# Nanobody replacements against an ArsR family regulator

The starting design is a 119-residue nanobody (VHH) that the predictions cannot place reliably on its target, an ArsR family transcriptional regulator from Pseudomonadota. All structures and binding effects here are computed and should not be taken as experimental findings.

Target sequence: MQTEPQLQEVLHALANRHRLMIIRWLADPKAHFPIQRDGDLTEDGVCVSFITDKTGLSQPTVTTHMQVLAKAGLVIPTRIKNWVYYRLNDAVAEQFLGELGALLRRS

Starting nanobody: QVQLVESGGGLVQPGGSLRLSCAASGSISSLKYEGWYRQAPGEQRESVASMFRDGKTAYADSVKGRFTISRDNAKNTVALQMNSLKPEDTAVYYCHAMRSRGGTYYEYWGQGTQVTVSS

Backbone model:
Amino acid sequence: MQTEPQLQEVLHALANRHRLMIIRWLADPKAHFPIQRDGDLTEDGVCVSFITDKTGLSQPTVTTHMQVLAKAGLVIPTRIKNWVYYRLNDAVAEQFLGELGALLRRS
Amino acid sequence: QVQLVESGGGLVQPGGSLRLSCAASGSISSLKYEGWYRQAPGEQRESVASMFRDGKTAYADSVKGRFTISRDNAKNTVALQMNSLKPEDTAVYYCHAMRSRGGTYYEYWGQGTQVTVSS
């Protein structure tokens, strides 16, 4: 059996209250963020400035959190003009749920 | 402190029009954003129109061409003109504003006004 670094990286990325909340927002961005002038909330993601505002953290701190999430593959960055937008990576999220389920299931 | 009060909701037939108004009290000169959300029964709320500090606007695809957000600085109000209303526009509409001051995020919501589009 080959160990999957992705599972451990995703677990590490989610082990932080700010990153968990950011993921909750990115799973349903239309419920949590206003319509953006650039970038579609679903197709392109949420501008880092809106994420920063909603967390109440400094922008360097939010950038660090987003880099941890992106390294785990949980979020996908897209640059539009001078700004970065983040959306949830549905494929990684589904793979993680499947792997965690297989780990914890008794059968 | 900023307080937001909506008005102008009601019952209208499909194809009709309504104008919602949001009166703001308190200091609003530092707002980053003003806008409108809606929430239909059993659904999550969604942003339908945004107005940014530079005066630019954005709209949800479901309302583009039918809704117009505008601001009256003399009256300190933000309005949502809703034309060609459809039954799927039935919802409670909320006025929303955001401000960042001294590194602290502030979010303000009105109490909501009901819009019902029905034959």

Residues are numbered sequentially along each chain, without an antibody numbering scheme. Each variant is made from the current lead, initially the starting design, and compared with it.

## Variant 1: D54L

Binder Asp54, in CDR2, has no assignable contacts while the pose is unsettled. Exchanging its charge for a hydrophobic leucine lowers predicted affinity. The placement remains uncertain, so contacts offer no explanation.

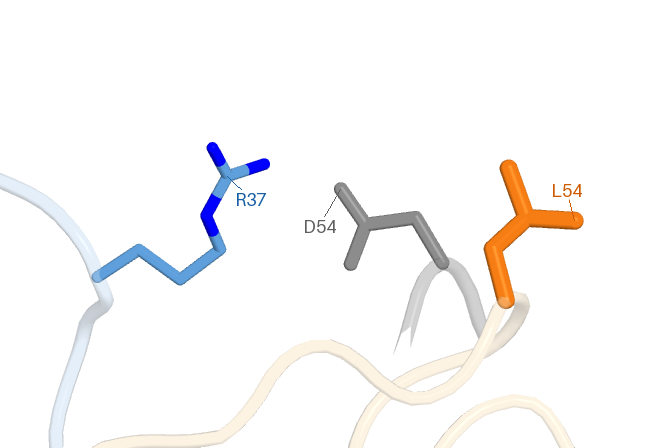
D54L near target Arg37, with the old side chain gray, the new one orange and the target blue. Only one of the repeated predictions is pictured each time, with dashes for its possible hydrogen bonds; the text counts only contacts that most of the models share.

## Variant 2: K32H

In CDR1, binder Lys32, also without a known partner, becomes a shorter, mostly neutral histidine. Predicted affinity is lower, and no dependable pose emerges.

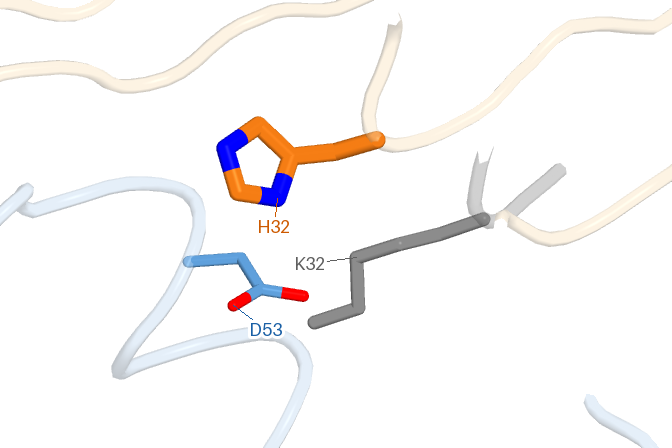
K32H shown with target Asp53.

## Variant 3: Y33E

Neighbouring binder Tyr33, whose contacts are equally undefined, gives up its ring for an acidic side chain. Predicted affinity drops. Losing aromatic surface may matter, but the complex is too uncertain to tell.

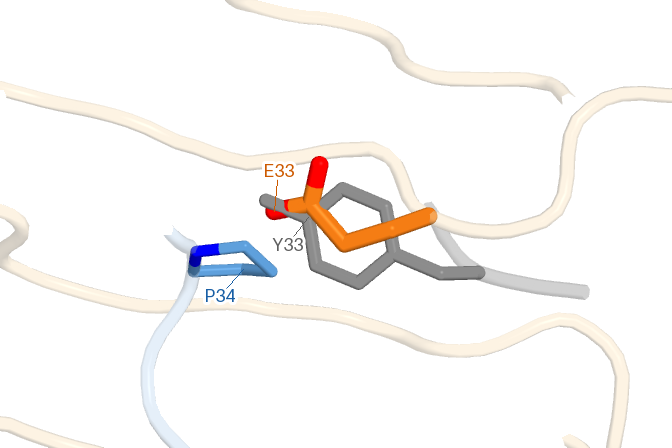
Y33E shown with target Pro34.

## Variant 4: F52Y

This replacement adds a hydroxyl to binder Phe52, a CDR2 residue with no established contacts. Predicted affinity is essentially unchanged. The nanobody still lacks a settled position, and the starting design stays the lead.

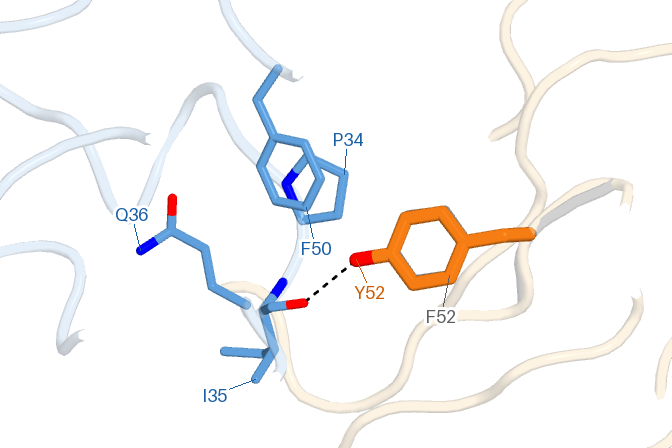
F52Y shown with target Pro34, Ile35, Gln36 and Phe50.

## Variant 5: D54M

Binder Asp54, with no defined partner, now becomes a flexible, nonpolar methionine. The result is lower predicted affinity, again without a pose to interpret.

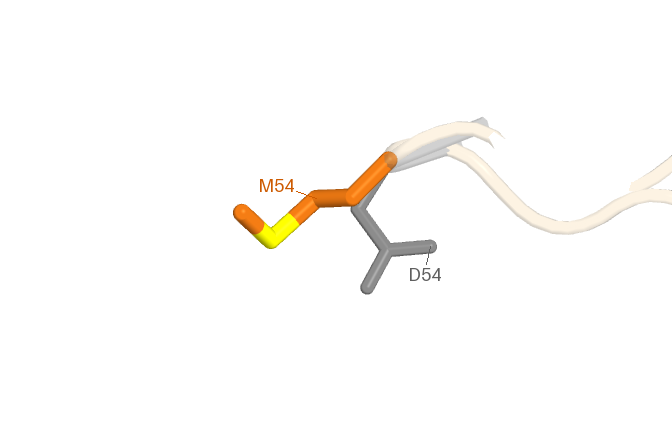
D54M, with no target residue near enough to draw.

## Variant 6: D54E/Y105A

Binder Asp54 lengthens to glutamate while Tyr105, in CDR3, shrinks to alanine; neither has reliable contacts beforehand. Predicted affinity stays about level, and the pair is not kept. The pose is unresolved, and the two effects cannot be separated.

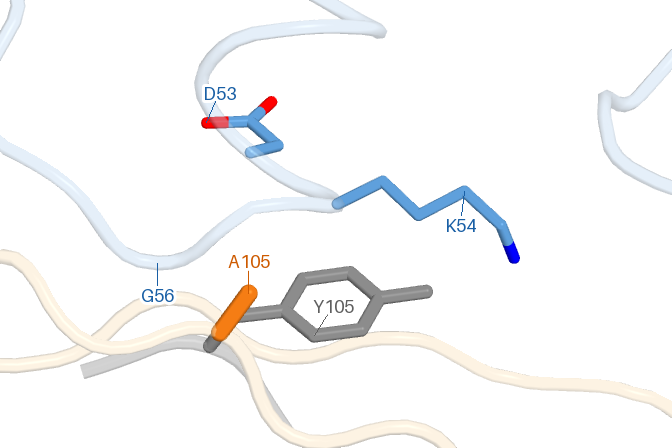
Y105A shown with target Asp53, Lys54 and Gly56.

## Variant 7: D54W

A bulky tryptophan replaces binder Asp54, whose surroundings remain unknown. Predicted affinity is lower. All three hydrophobic replacements here fare worse, suggesting a preference for a polar or acidic residue, though no trustworthy pose supports this.

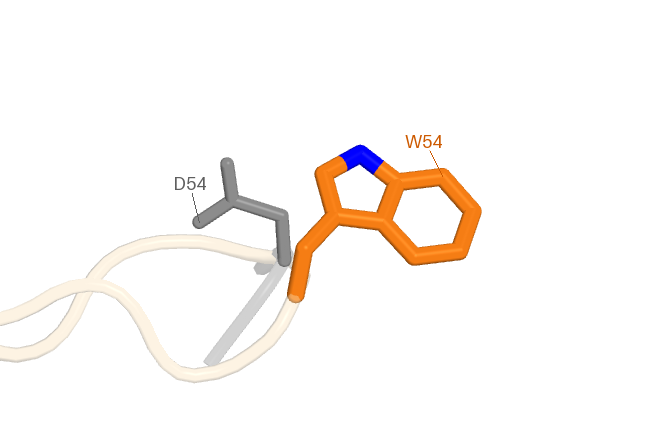
D54W, with no target residue within drawing range.

## Variant 8: F52I/Y105P

Two binder aromatics without assigned contacts change together: Phe52 to isoleucine and Tyr105 to proline. Predicted affinity is far higher, and this variant becomes the current lead.

A well-defined pose appears. Binder Ile52 lies against target Arg37 and Phe50, while Pro105 meets target Met21, Trp25 and Lys54. Proline may restrain CDR3 while offering a compact nonpolar face to the tryptophan, and isoleucine may fit where a ring does not. Neither is tested alone, so the credit belongs to the pair.

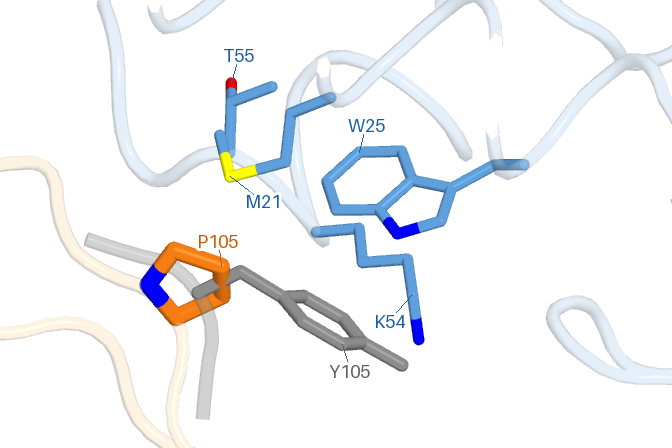
Y105P shown with target Met21, Trp25, Lys54 and Thr55.

## Variant 9: K56E

Binder Lys56, in CDR2, only grazes target Arg37. Reversing its charge with glutamate raises predicted affinity, and the replacement is carried forward.

Binder Glu56 rests against target Arg37 and forms a salt bridge with it, plausibly turning repulsion into attraction. Binder Tyr33 gains packing and a backbone hydrogen bond at target Phe50, and binder Lys32 reaches target Asp53. Some contacts lapse, including that of binder Ile52 with target Arg37.

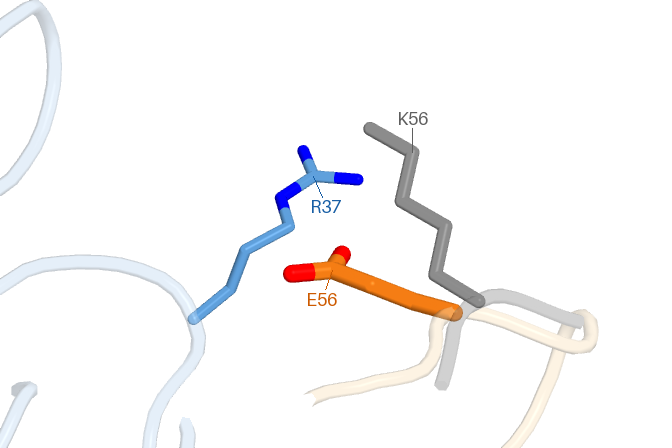
K56E shown with target Arg37.

## Variant 10: M98L

In CDR3, binder Met98 leans on target Lys54. With leucine in its place, predicted affinity is lower.

Leu98 still touches that lysine, but binder Tyr33 loses its contacts with target Phe50 and Asp53, including the hydrogen bond. New contacts from binder Ser100 and Pro105 apparently do not compensate. The branched side chain may fit less readily than flexible methionine, disturbing the nearby tyrosine.

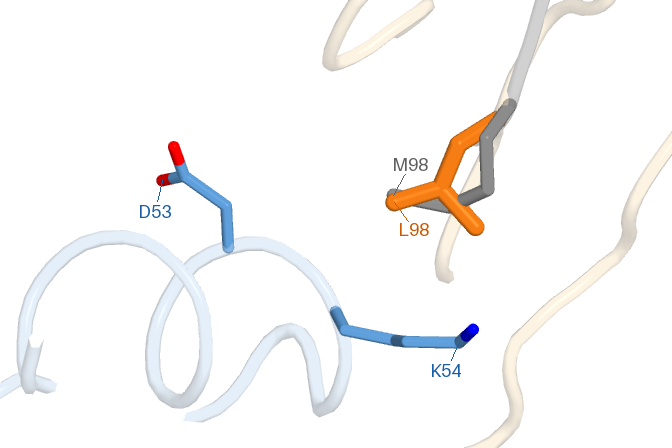
M98L shown with target Asp53 and Lys54.

## Variant 11: S100N

Binder Ser100, in CDR3, hydrogen-bonds to the backbone of target Lys54 and Thr55 at the end of a helix. Asparagine here gives lower predicted affinity. It keeps both bonds and adds contact with target Gly56, so the contacts do not explain the decline; the smaller serine may simply fit with less strain.

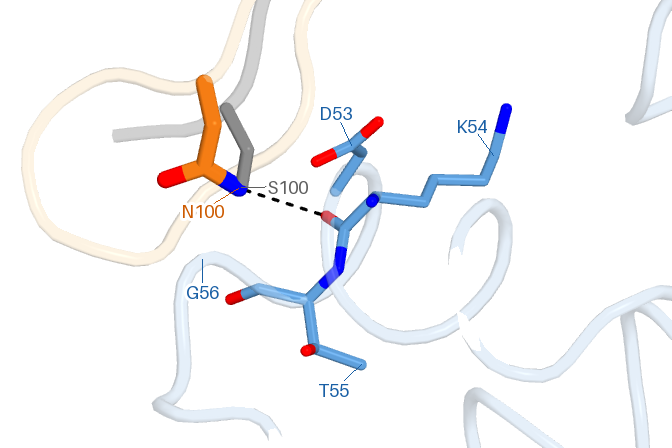
S100N shown with target Asp53, Lys54, Thr55 and Gly56.

## Variant 12: S50L

Binder Ser50, in CDR2, touches target Pro34 and hydrogen-bonds to the backbone of target Ile35. Predicted affinity is higher with leucine, which joins the current lead.

Binder Leu50 gives up the hydrogen bond but spans target Pro34 and Phe50, while binder Ile52 loses its contact with that phenylalanine. Covering the nonpolar surface between loop and helix seems to be worth more than the polar bond.

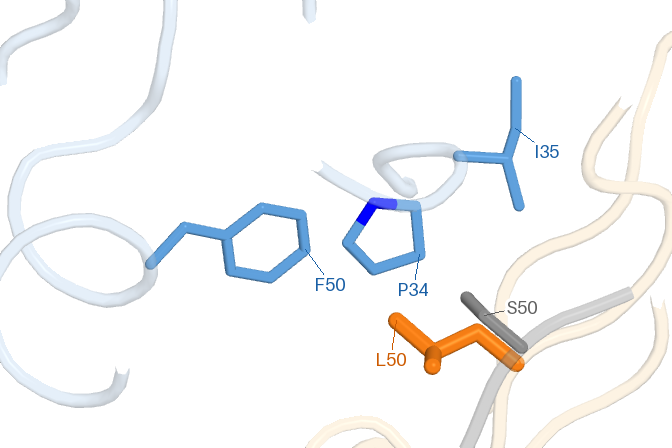
S50L shown with target Pro34, Ile35 and Phe50.

## Variant 13: S30N

Binder Ser30, in CDR1, makes no lasting contact with the target. Changing it to asparagine lowers predicted affinity. Asn30 finds no steady partner either, leaving the result unexplained by contacts.

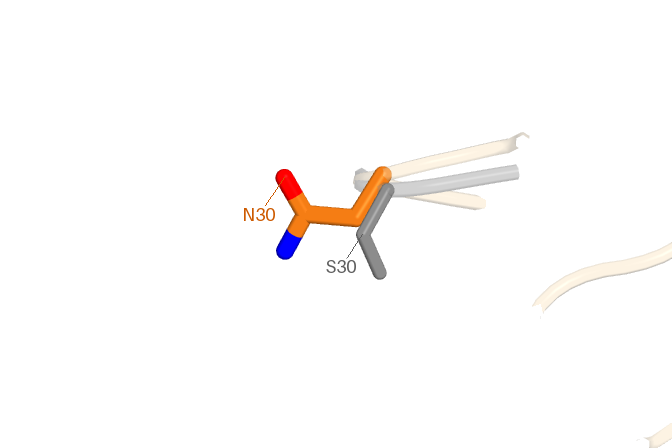
S30N, with no target residue close enough to show.

## Variant 14: S100V/G103E

Both replacements fall in CDR3, where binder Ser100 bonds to the backbone of target Lys54 and Thr55, and Gly103 brushes target Arg17, His18, Met21 and Thr55. Predicted affinity is lower for the pair.

The pose shifts. Binder Val100 touches target Asp53 but has no hydroxyl to maintain the bonds, and Glu103 has no steady contact. Binder Tyr33 and Leu50 also lose interactions with target Phe50. Either the missing hydroxyl or the loss of glycine's flexibility could be responsible.

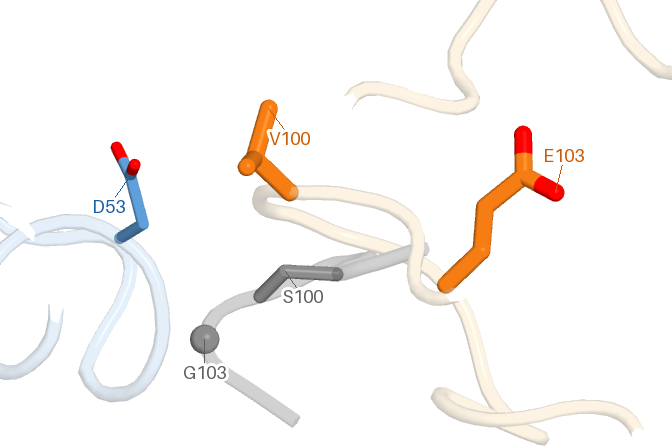
S100V/G103E shown with target Asp53.

## Variant 15: I28T

Binder Ile28, a CDR1 residue without a stable target contact, becomes the more polar threonine. Predicted affinity holds about steady, and the lead is unchanged.

Thr28 has no regular partner either, yet the pose moves. Binder Tyr33 loses its hydrogen bond to target Phe50, while binder Gly102 gains a backbone bond to target Asp53. These and other exchanges may roughly cancel.

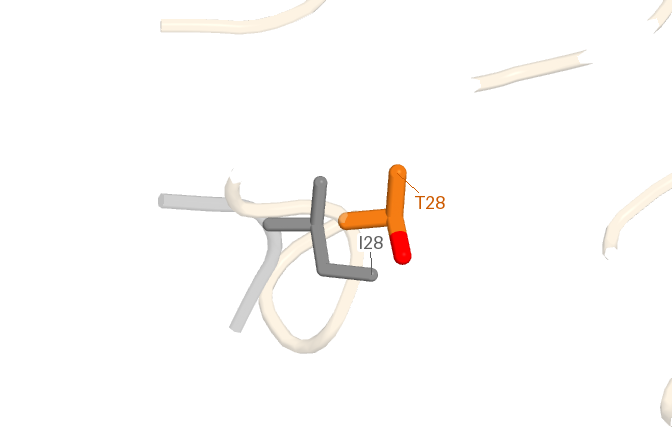
I28T, with no target residue near enough to appear.

## Variant 16: E107D

Binder Glu107, in CDR3, forms a salt bridge with target Lys54. Shortening it to aspartate gives higher predicted affinity, making this the current lead.

Asp107 loses the bridge and has no persistent target contact, so contacts do not account for the gain. Exposed salt bridges can contribute little, and the shorter side chain might suit the loop better.

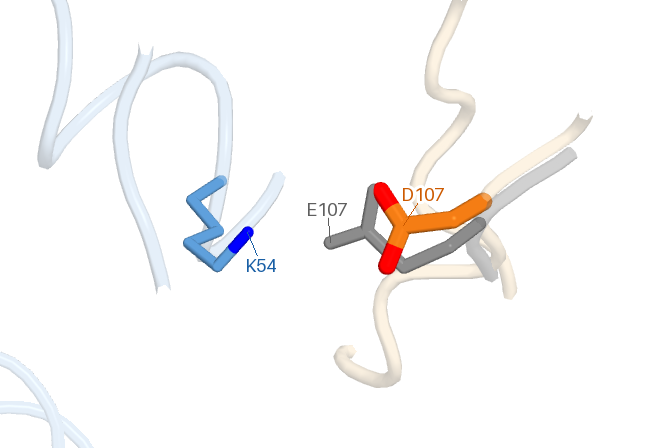
E107D shown with target Lys54.

## Variant 17: L50F

Binder Leu50, which sits against target Pro34 and Phe50, is enlarged to phenylalanine. Predicted affinity is far lower.

The new ring touches target Pro34 but misses target Phe50. Binder Ser47 loses its packing on that proline, Tyr33 loses target Phe33, and Ser100 trades its bond to target Thr55 for one to Asp53. Given the serine and leucine results, this site probably rewards nonpolar bulk only within limits of size and shape.

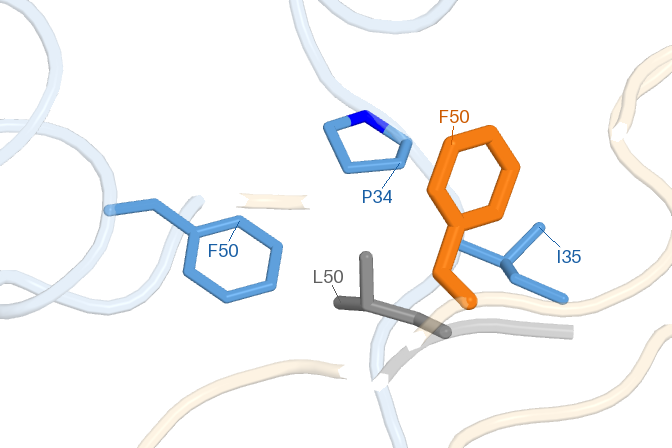
L50F shown with target Pro34, Ile35 and Phe50.

## Variant 18: I52E

Binder Ile52 now only skims target Arg37. Placing glutamate there lowers predicted affinity. No salt bridge forms, and binder Tyr33 loses both its contact with target Phe33 and its bond to target Phe50. The isoleucine may support neighbouring side chains in a way that a charged residue cannot.

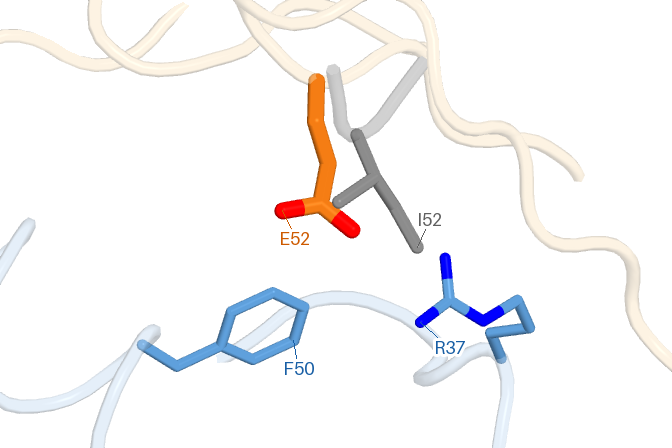
I52E shown with target Arg37 and Phe50.

## The resulting design

The best design overall is variant 16, carrying S50L/F52I/K56E/Y105P/E107D. Its predicted affinity is far higher than that of the start, and its interface is modelled with confidence.

Final nanobody: QVQLVESGGGLVQPGGSLRLSCAASGSISSLKYEGWYRQAPGEQRESVALMIRDGETAYADSVKGRFTISRDNAKNTVALQMNSLKPEDTAVYYCHAMRSRGGTPYDYWGQGTQVTVSS

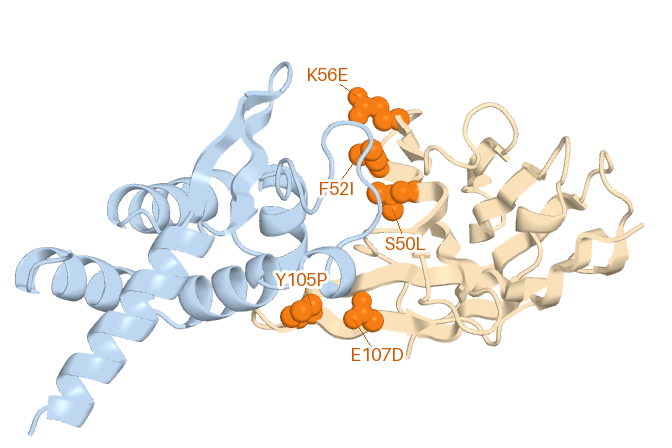
The whole final complex, with the target pale blue, the binder pale orange and the changed side chains as orange spheres.

## What this target wants from a binder

The predictions favor covering the target's Phe33–Arg37 loop together with the helical stretch from Phe50 to Thr55. An aromatic with a hydrogen-bonding group suits binder position 33, where tyrosine contacts target Phe33, Pro34, Phe50 and Asp53 and bonds to the Phe50 backbone. Binder position 50 favors a medium aliphatic side chain, leucine. Small binder residues line the target loop: framework Ser47 bonds to the Ile35 backbone, and Ala58 lies along Ile35 to Arg37, though neither is varied.

Along the helix, the predictions favor binder Lys32 beside target Asp53, flexible Met98 against target Asp53 and Lys54, and small, polar Ser100 bonding to the backbone of target Lys54 and Thr55. Binder Pro105, favored together with Ile52, covers target Trp25 and Lys54. Glutamate is preferred to lysine at binder position 56, although its bridge to target Arg37 is not among the final contacts, and aspartate to glutamate at 107.

On the binder, the predictions argue most strongly against phenylalanine at 50, and also against glutamate at 33 or 52, leucine at 98, histidine at 32 and asparagine at 30 or 100. Hydrophobic residues at 54 are disfavored too, though that evidence, like the results at 32 and 33, comes from uncertain poses.